# An antibody against a TNase-like domain

One leucine stands out on our target, a TNase-like domain-containing protein: it sits in a loop, where several residues of our starting antibody Fv meet it. Every structure here is computed, and every effect on binding is a model's judgement of the interface, not a measurement.

Target: MYQYKAKLIKIVDGDTVDALIDCGFSTFKKERIRLYGINTPECRTRDKEEKKRGLAAKARLKELIKEGKNEFVVETTIDKKGKYGRLLGQLFRTEDSLQSYNDILVNEGHAKEYYGGKK

Starting antibody: VH: EVQLQQSGAELVKPGASVKLSCKASGYTYDDLAFYWVKQRPGQGPEWIGEIDSENGNTKFNEKFKSKATLTVDKSSSTAYIQLSSLTSEDSAVYYCSSSFRRTLVSYKMLYWGQGTTLTVSS VL: DVVMTQTPKFLLVSAGDRVTITCKASQSIYMAAAWYQQKPGQSPKLLIYYASQRYTGVPDRFTGSGYGTDFTFTISAVQAEDLAVYFCQQDYTLPRTFGGGTKLEIK

In silico complex, binder last:
């Protein structure tokens, strides 16, 4: 498992961000990162209640990242991408953080634990 | 249910080193985080550090970074702490603790061993 | 390091009493507080995590609350078996730190 410094490009939804990753050796890579181990409600749905919760989760993730001045640490838990090139990772405020933004979203009720399988 | 069995009490002289063990059993997954905690009588516990059993990565309390070395033998599900240059200040009960590493929402120090008493005396 | 200032250090109460123990963190730890019970001669046992979540099998009389810097642990009706030392602990940031403990004795 590896940790990388990253800068936010955009919040895609409550469990997905685009970020510029500092890979070391003056190498920077733009990646779409899926927040490992959680699932948030959908932002693009006809269900108005689910959409409201999805937008709230998205807004909360934005707040958390903004508190870290749009910089964070990404820890990858799986060293492979899905067929759409997304990384799975945990987002931390700093390398000294023990609680990830993934954890905070679950603990605040914006997300549920999810490790694959049924949603 | 995860069970942690720690090695027996140790009586050692100042300046020596000691290696304490913590064996995990009673689970189906091999990926544990192991934590080490020092507790002297009448005092609150002190977190020494932790080690990831999958990749051997460690995190330390800076207070203990030069005192303690953490290792893990994944094949035997056993974590170790080596304490060096022992003084009377190192006399304490040493606990190992663990949690499953694969889950994102980790329970902090959830499973606990019975503790190992270390006495440093001349 | 985040300092967890735990009060009181000692409580002597009667069975059935309500007990309140507090911890103040030297900086915000959001909800990353846990509470442990350590009975005489035993290792610590997790009671409460994420400030207010009761671990499986922990009786309802044990509750926790708080966010940011101020955290409270409550035993609603103390029983004789609750004789122990109680510790708060933060695990928001390295190093993980504990409070000094509260020794609870029952008359």
């Amino acid at each position: 498992m590896y940790q990388y410094k990253a800068k936010l490009i955009k919040i895609v939804d409550g469990d997905t961000v685009d970020a510029l990753i500092d890979c070391g050796f003056s190498t920077f890579k733009k990646e779409r990162i899926r927040l490992y181990g959680i699932n948030t409600p959908e932002c693009r749905t006809r269900d108005k209640e689910e959409k409201k919760r999805g937008l709230a989760a998205k807004a909360r993730l934005k707040e958390l990242i903004k508190e870290g001045k749009n910089e964070f640490v990404v820890e990858t838990t799986i060293d492979k991408k899905g067929k759409y090139g997304r990384l799975l990772g945990q987002l931390f405020r700093t390398e000294d953080s023990l609680q990830s933004y993934n954890d905070i979203l679950v603990n605040e009720g914006h997300a549920k634990e999810y490790y694959g399988g049924k949603k | 249910e995860v069970q942690l069995q720690q090695s027996g009490a140790e009586l050692v002289k100042p300046g020596a080193s000691v290696k304490l063990s913590c064996k995990a059993s009673g689970y189906t997954y091999d990926d544990l985080a192991f934590y080490w905690v020092k507790q002297r009588p009448g005092q609150g516990p002190e977190w020494i550090g932790e080690i990831d059993s999958e990749n051997g990565n460690t995190k330390f309390n800076e207070k203990f970074k030069s005192k303690a070395t953490l290792t893990v033998d994944k094949s035997s599900s056993t974590a170790y702490i080596q304490l060096s240059s022992l003084t009377s200040e190192d006399s304490a009960v040493y606990y190992c603790s663990s949690s499953f590493r694969r889950t994102l929402v980790s329970y902090k120090m959830l499973y606990w061993g019975q503790g190992t008493t270390l006495t440093v005396s001349s | 390091d985040v300092v967890m200032t735990q009060t009181p250090k000692f409580l002597l109460v009667s069975a059935g009493d309500r007990v309140t123990i507090t911890c103040k963190a030297s900086q915000s730890i959001y909800m990353a507080a846990a509470w442990y019970q350590q009975k005489p001669g035993q290792s610590p046992k997790l009671l409460i995590y994420y400030a207010s979540q009761r671990y499986t099998g922990v009786p309802d009389r044990f509750t926790g609350s708080g966010y940011g810097t101020d955290f409270t642990f409550t035993i609603s009706a103390v029983q004789a078996e609750d004789l122990a030392v109680y510790f708060c602990q933060q695990d928001y940031t390295l190093p993980r730190t504990f409070g000094g403990g509260t020794k609870l004795e029952i008359k």

That leucine is target Leu98, and helices and other loops complete the site. HC and LC mark the antibody's heavy and light chains, numbered sequentially along each. We compare each mutant with the best design so far.

## CDR-H3 and CDR-L3

We begin with HC Thr103Phe, Val105Asn and Ser106Thr. Thr103 grazes target Tyr115, Val105 packs against target Val106 and Glu113, and Ser106 has no lasting contact. The mutant is predicted to bind more tightly, so we keep all three. HC Phe103 meets target Tyr36 and makes a backbone hydrogen bond to Gln90, while HC Asn105 and Thr106 touch little or nothing. Aromatic packing may help, though no replacement is tested alone.

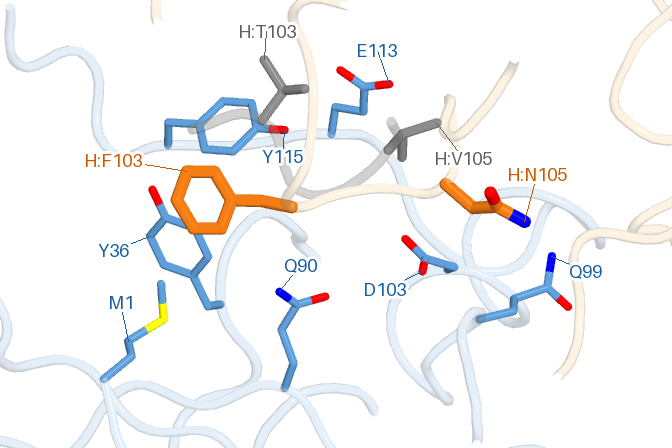
HC Thr103Phe and Val105Asn near target Tyr36, Gln90 and Tyr115, with old side chains gray, new ones orange and target residues blue. Throughout, dashed lines are the polar contacts of just the one model drawn; the text goes by what most predictions agree on, which may be fewer bonds.

Next come LC Tyr50Asn, Leu94Phe and Arg96Tyr. Tyr50 rests on target Asn107, the other two on target Leu98, and LC Leu94 also pairs backbones with target Asp96. Predicted binding is far weaker, and no reliable pose emerges. Two new rings may crowd the target loop.

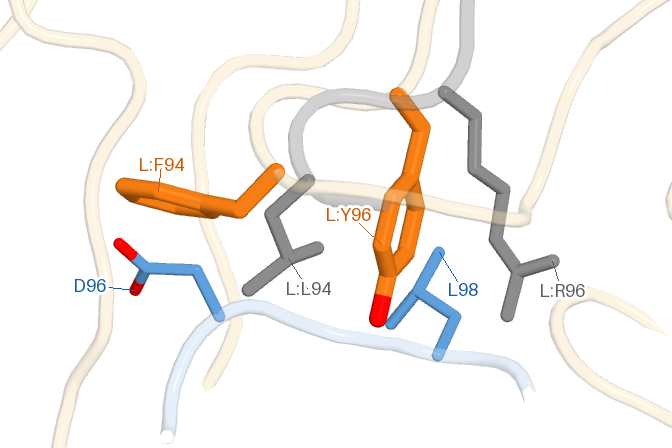
LC Leu94Phe and Arg96Tyr beside target Asp96 and Leu98.

Now take HC Phe103Leu with LC Tyr92Leu and Leu94Ala. The first replaces the ring against target Tyr36; the other two positions pair backbones with the target's Leu98 loop. The ranking is essentially unchanged. HC Leu103 shifts to target Tyr115, and the backbone bonds survive, presumably because they need no particular side chain.

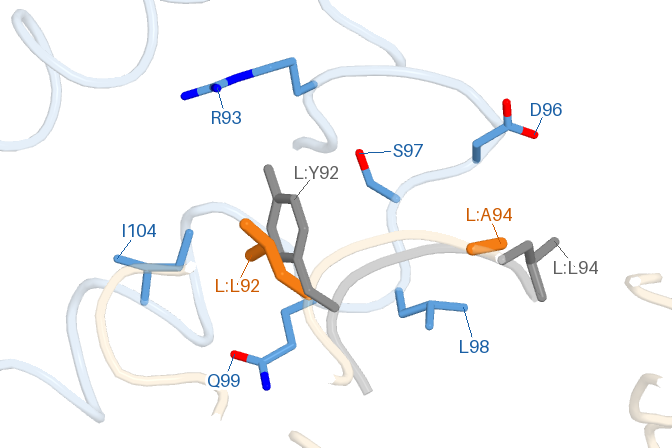
LC Tyr92Leu and Leu94Ala along target Asp96 to Gln99.

## The flanks of the site

The next mutant combines HC Leu104Arg with LC Tyr30Ile and Thr93Phe. On the target, these positions respectively pack against Glu113 and Tyr115, cover Leu64 and Ile104 while hydrogen-bonding to Glu67, and bond to the Asp96 backbone. It ranks worse. HC Arg104 and LC Phe93 only brush the target, and LC Ile30 keeps just target Ile104. Losing both hydroxyls and the leucine's packing is a plausible cause.

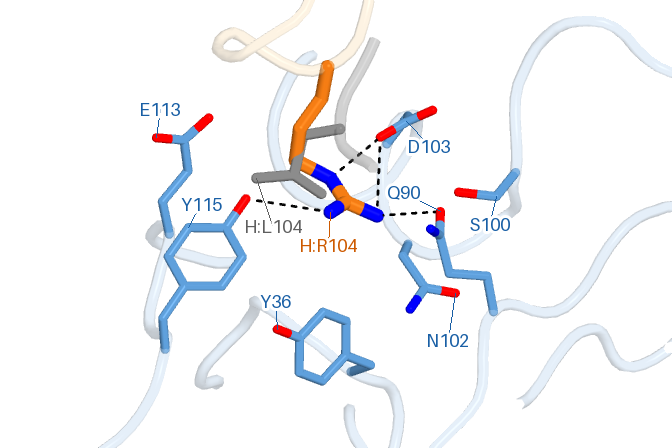
HC Leu104Arg near target Asp103, Glu113 and Tyr115.

Consider HC Phe103Trp with LC Ala32Leu and Leu94Phe, enlarging residues that touch target Tyr36, Gln99 and Leu98 respectively. This is predicted to bind far more weakly, with no trustworthy pose. LC Leu94Phe has now accompanied this result twice, suggesting limited room there.

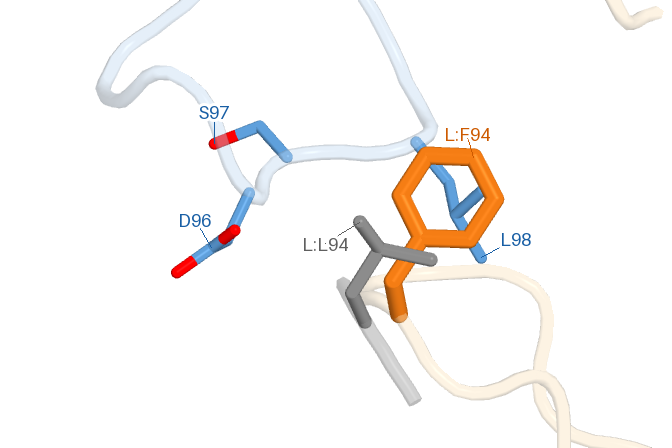
LC Leu94Phe beside target Asp96, Ser97 and Leu98.

We turn to HC Phe103Gly with LC Tyr50Glu and Tyr92Gln, removing rings from target Tyr36, Asn107 and Gln99. Predicted binding holds about level. HC Gly103 loses contact, and LC Thr93 loses its bond. However, LC Glu50 hydrogen-bonds to target Asn107, and LC Gln92 still bonds to the loop backbone. Either the changes offset one another or these rings matter little.

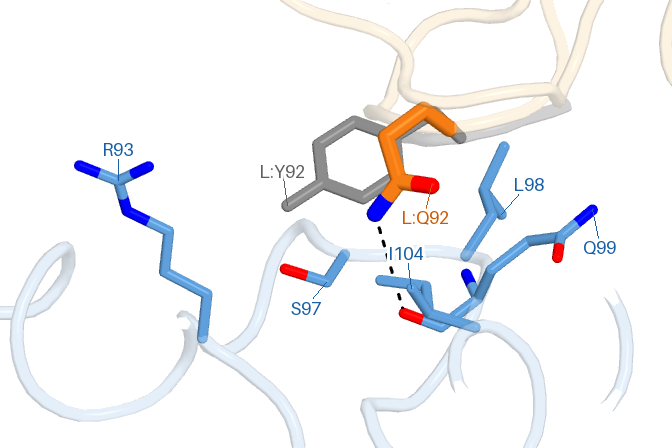
LC Tyr92Gln near target Leu98, Gln99 and Ile104.

Then we have HC Tyr107Leu with LC Asp91His and Thr93Phe. Tyr107 has no stable contact at this stage, Asp91 skims target Leu98 and Gln99, and Thr93 bonds to target Asp96. The mutant ranks far worse and has no dependable pose. LC Phe93 allowed a pose earlier, so the other replacements or the combination probably contribute.

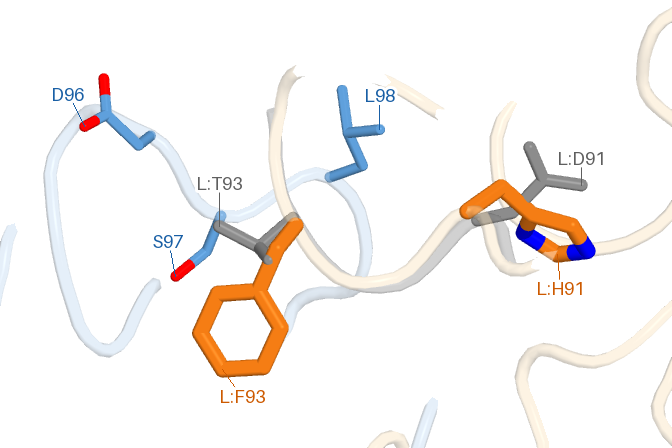
LC Asp91His and Thr93Phe, laid onto the earlier design's pose, by target Asp96 to Leu98.

## Around target Asn107

Here the replacements are HC Tyr29Phe, HC Arg102Glu and LC Met31Gln. Only the methionine holds a contact, against target Asn107 and Glu108. Predicted binding is stronger, and all three carry forward. LC Gln31 packs against target Asn107 and hydrogen-bonds to its backbone, so an amide may suit this polar spot. Both HC positions stay out of contact, though indirect effects remain possible.

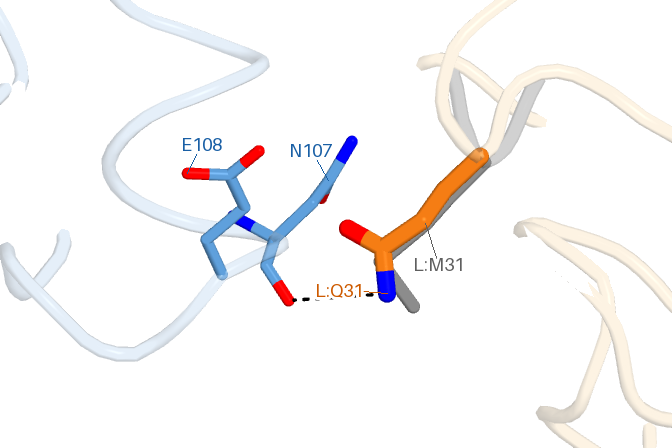
LC Met31Gln beside target Asn107 and Glu108.

On that background come LC Tyr50Thr, Gln53Lys and Asp91Asn. Tyr50 lies against target Asn107, Gln53 has no regular partner, and Asp91 skims the target loop. This mutant ranks better and becomes the best design so far. LC Thr50 keeps the contact, LC Lys53 grazes target Asn107, and LC Asn91 sits much as before. Those contacts explain little; a more positive charge may suit this acidic site.

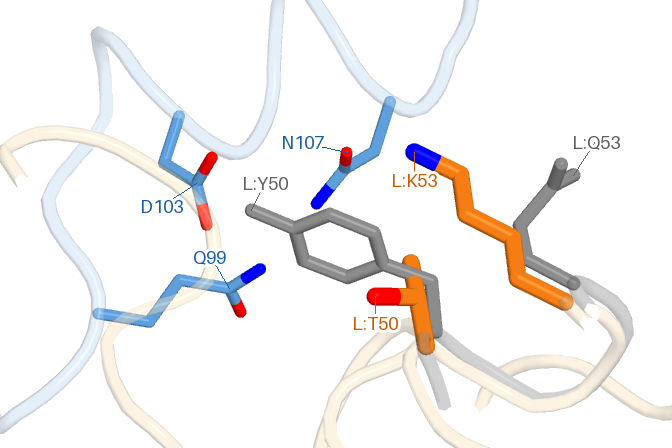
LC Tyr50Thr and Gln53Lys near target Gln99, Asp103 and Asn107.

Next are HC Phe103Tyr, HC Tyr107Phe and LC Thr93Leu. By now HC Phe103 lies against target Tyr36, Gly37, Gln90 and Tyr115, and HC Tyr107 hydrogen-bonds to target Gln99, Asp103 and Asn107. LC Thr93 still bonds to target Asp96. The ranking hardly moves. HC Tyr103 stays against both target tyrosines, LC Leu93 meets target Ser97, and HC Phe107 loses contact. The lost bonds seem dispensable or compensated.

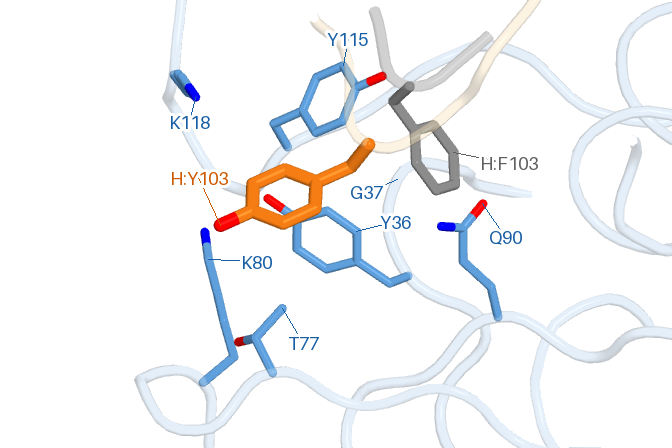
HC Phe103Tyr near target Tyr36, Gln90 and Tyr115.

## CDR-L1 and its neighbours

Now we try LC Tyr30Asp, Ala32Thr and Tyr92Lys. Tyr30 spans target Leu64, Ile104 and Glu67, Ala32 brushes target Gln99, and Tyr92 packs against it. The mutant is predicted to bind far more weakly, and its pose is uncertain. Aspartate would plausibly be unwelcome beside hydrophobic residues and a glutamate.

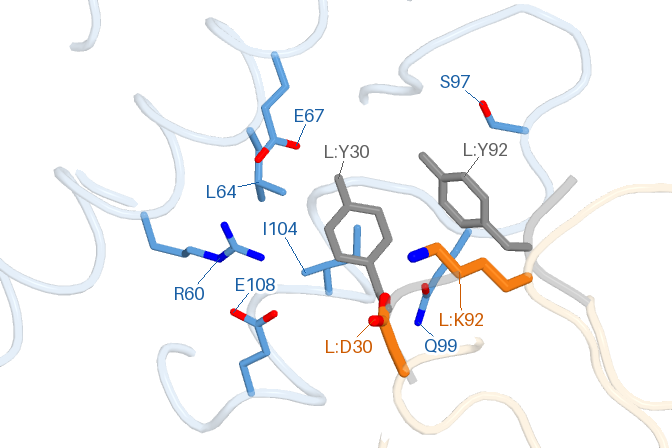
LC Tyr30Asp and Tyr92Lys near target Leu64, Glu67, Gln99 and Ile104.

Another mutant joins HC Tyr107Asn to LC Ala32Phe and Leu94Ala. The first two old residues both reach target Gln99, and the leucine rests on target Asp96 and Leu98. Predicted binding is weaker. LC Phe32 packs against target Gln99, Asp103, Ile104 and Asn107, but HC Asn107 keeps little contact and LC Tyr92 loses its backbone bond to target Gln99. Since LC Ala94 was tolerated before, the other two are likelier causes.

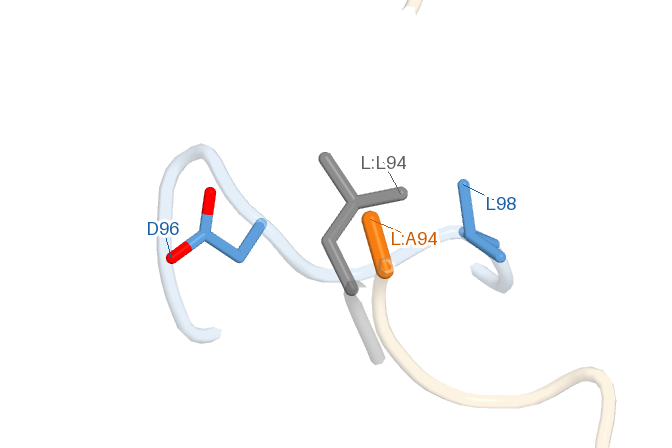
LC Leu94Ala beside target Asp96 and Leu98.

We move to HC Phe103Ile, HC Tyr107Phe and LC Tyr30Met, at positions facing target Tyr36, Asp103 and Glu67 respectively. The combination ranks worse. HC Ile103 touches only target Tyr115, HC Phe107 again loses contact, and LC Met30 keeps only target Ile104. LC Gln31 also lets go of target Asn107. Both HC positions have tolerated change, which points tentatively to the loss of LC Tyr30.

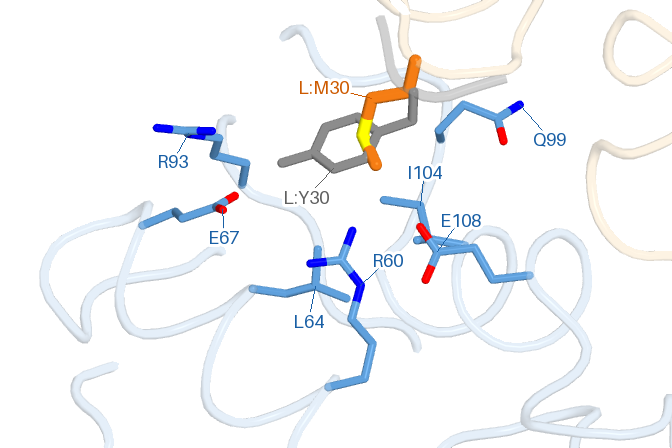
LC Tyr30Met near target Leu64, Glu67 and Ile104.

Take HC Leu104Tyr with LC Tyr30His and Tyr92Phe. The leucine now packs against target Asp103 and Glu113, and the tyrosines against target Leu64 and Gln99 respectively. Predicted binding is far weaker. HC Tyr104 moves to target Tyr115, and LC Phe92 releases target Gln99. LC His30 hydrogen-bonds to target Arg60 and Glu67 but gives up the hydrophobic packing, suggesting that polar bonds alone are insufficient.

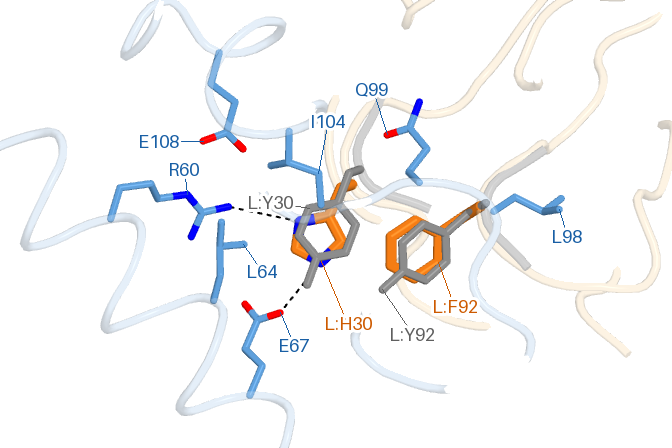
LC Tyr30His and Tyr92Phe near target Arg60, Leu64, Glu67 and Gln99.

## Around target Asp103

This mutant carries HC Asn105Met, HC Tyr107Glu and LC Asn91Asp. The asparagines touch the target only lightly, while the tyrosine bonds to target Gln99, Asp103 and Asn107. It is predicted to bind more weakly. HC Met105 gains a backbone bond to target Asp103, HC Glu107 loses contact, and LC Asp91 still skims the loop. Added negative charge near target Asp103 may be the cost.

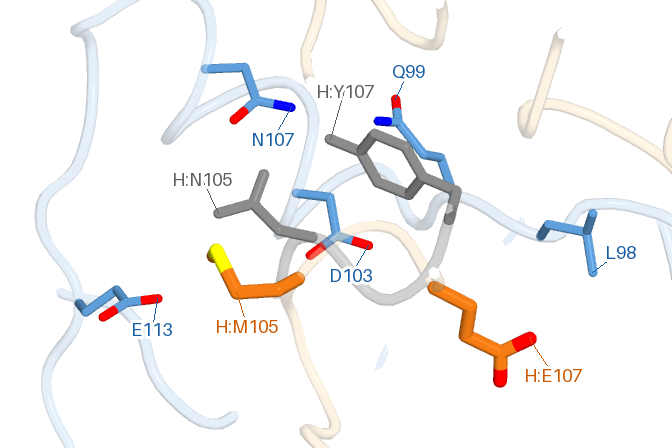
HC Asn105Met and Tyr107Glu near target Gln99, Asp103 and Asn107.

## What the target wants

The overall best carries HC Tyr29Phe, Arg102Glu, Thr103Phe, Val105Asn and Ser106Thr, with LC Met31Gln, Tyr50Thr, Gln53Lys and Asp91Asn. It ranks far better than the start, and its predicted interface is confident.

Final antibody: VH: EVQLQQSGAELVKPGASVKLSCKASGYTFDDLAFYWVKQRPGQGPEWIGEIDSENGNTKFNEKFKSKATLTVDKSSSTAYIQLSSLTSEDSAVYYCSSSFREFLNTYKMLYWGQGTTLTVSS VL: DVVMTQTPKFLLVSAGDRVTITCKASQSIYQAAAWYQQKPGQSPKLLIYTASKRYTGVPDRFTGSGYGTDFTFTISAVQAEDLAVYFCQQNYTLPRTFGGGTKLEIK

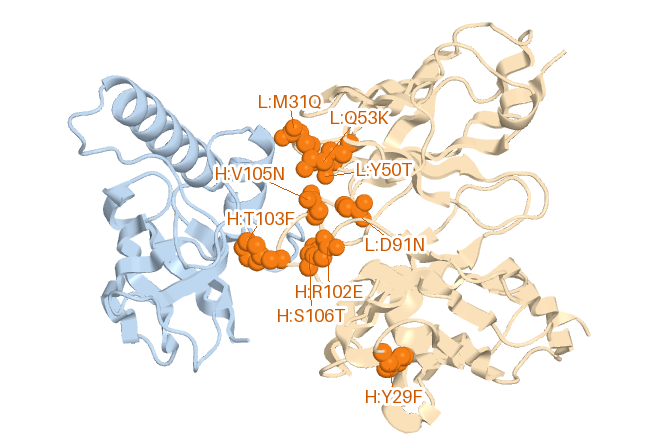
The final complex, with the target pale blue, the antibody pale orange and side chains that differ from the start as orange spheres.

The predictions favor backbone pairing between LC 92 and 94 and the target's Leu98 loop, with leucine or alanine at LC 94 and LC Arg96 against that target leucine. They favor tyrosine at LC 30, whose ring covers target Leu64 and Ile104 while it bonds to Glu67. Every mutant replacing it ranks worse, though always with other changes.

Around target Asn107 they favor polar residues such as LC Gln31 and Thr50, with framework LC Tyr67 bonding to target Arg60 and Glu108 nearby. In CDR-H3 they favor HC Leu104, an aromatic ring at HC 107 and, more loosely, phenylalanine or tyrosine at HC 103. They weigh against phenylalanine at LC 93 or 94, larger residues at LC 32, and acidic residues at LC 30 or HC 107.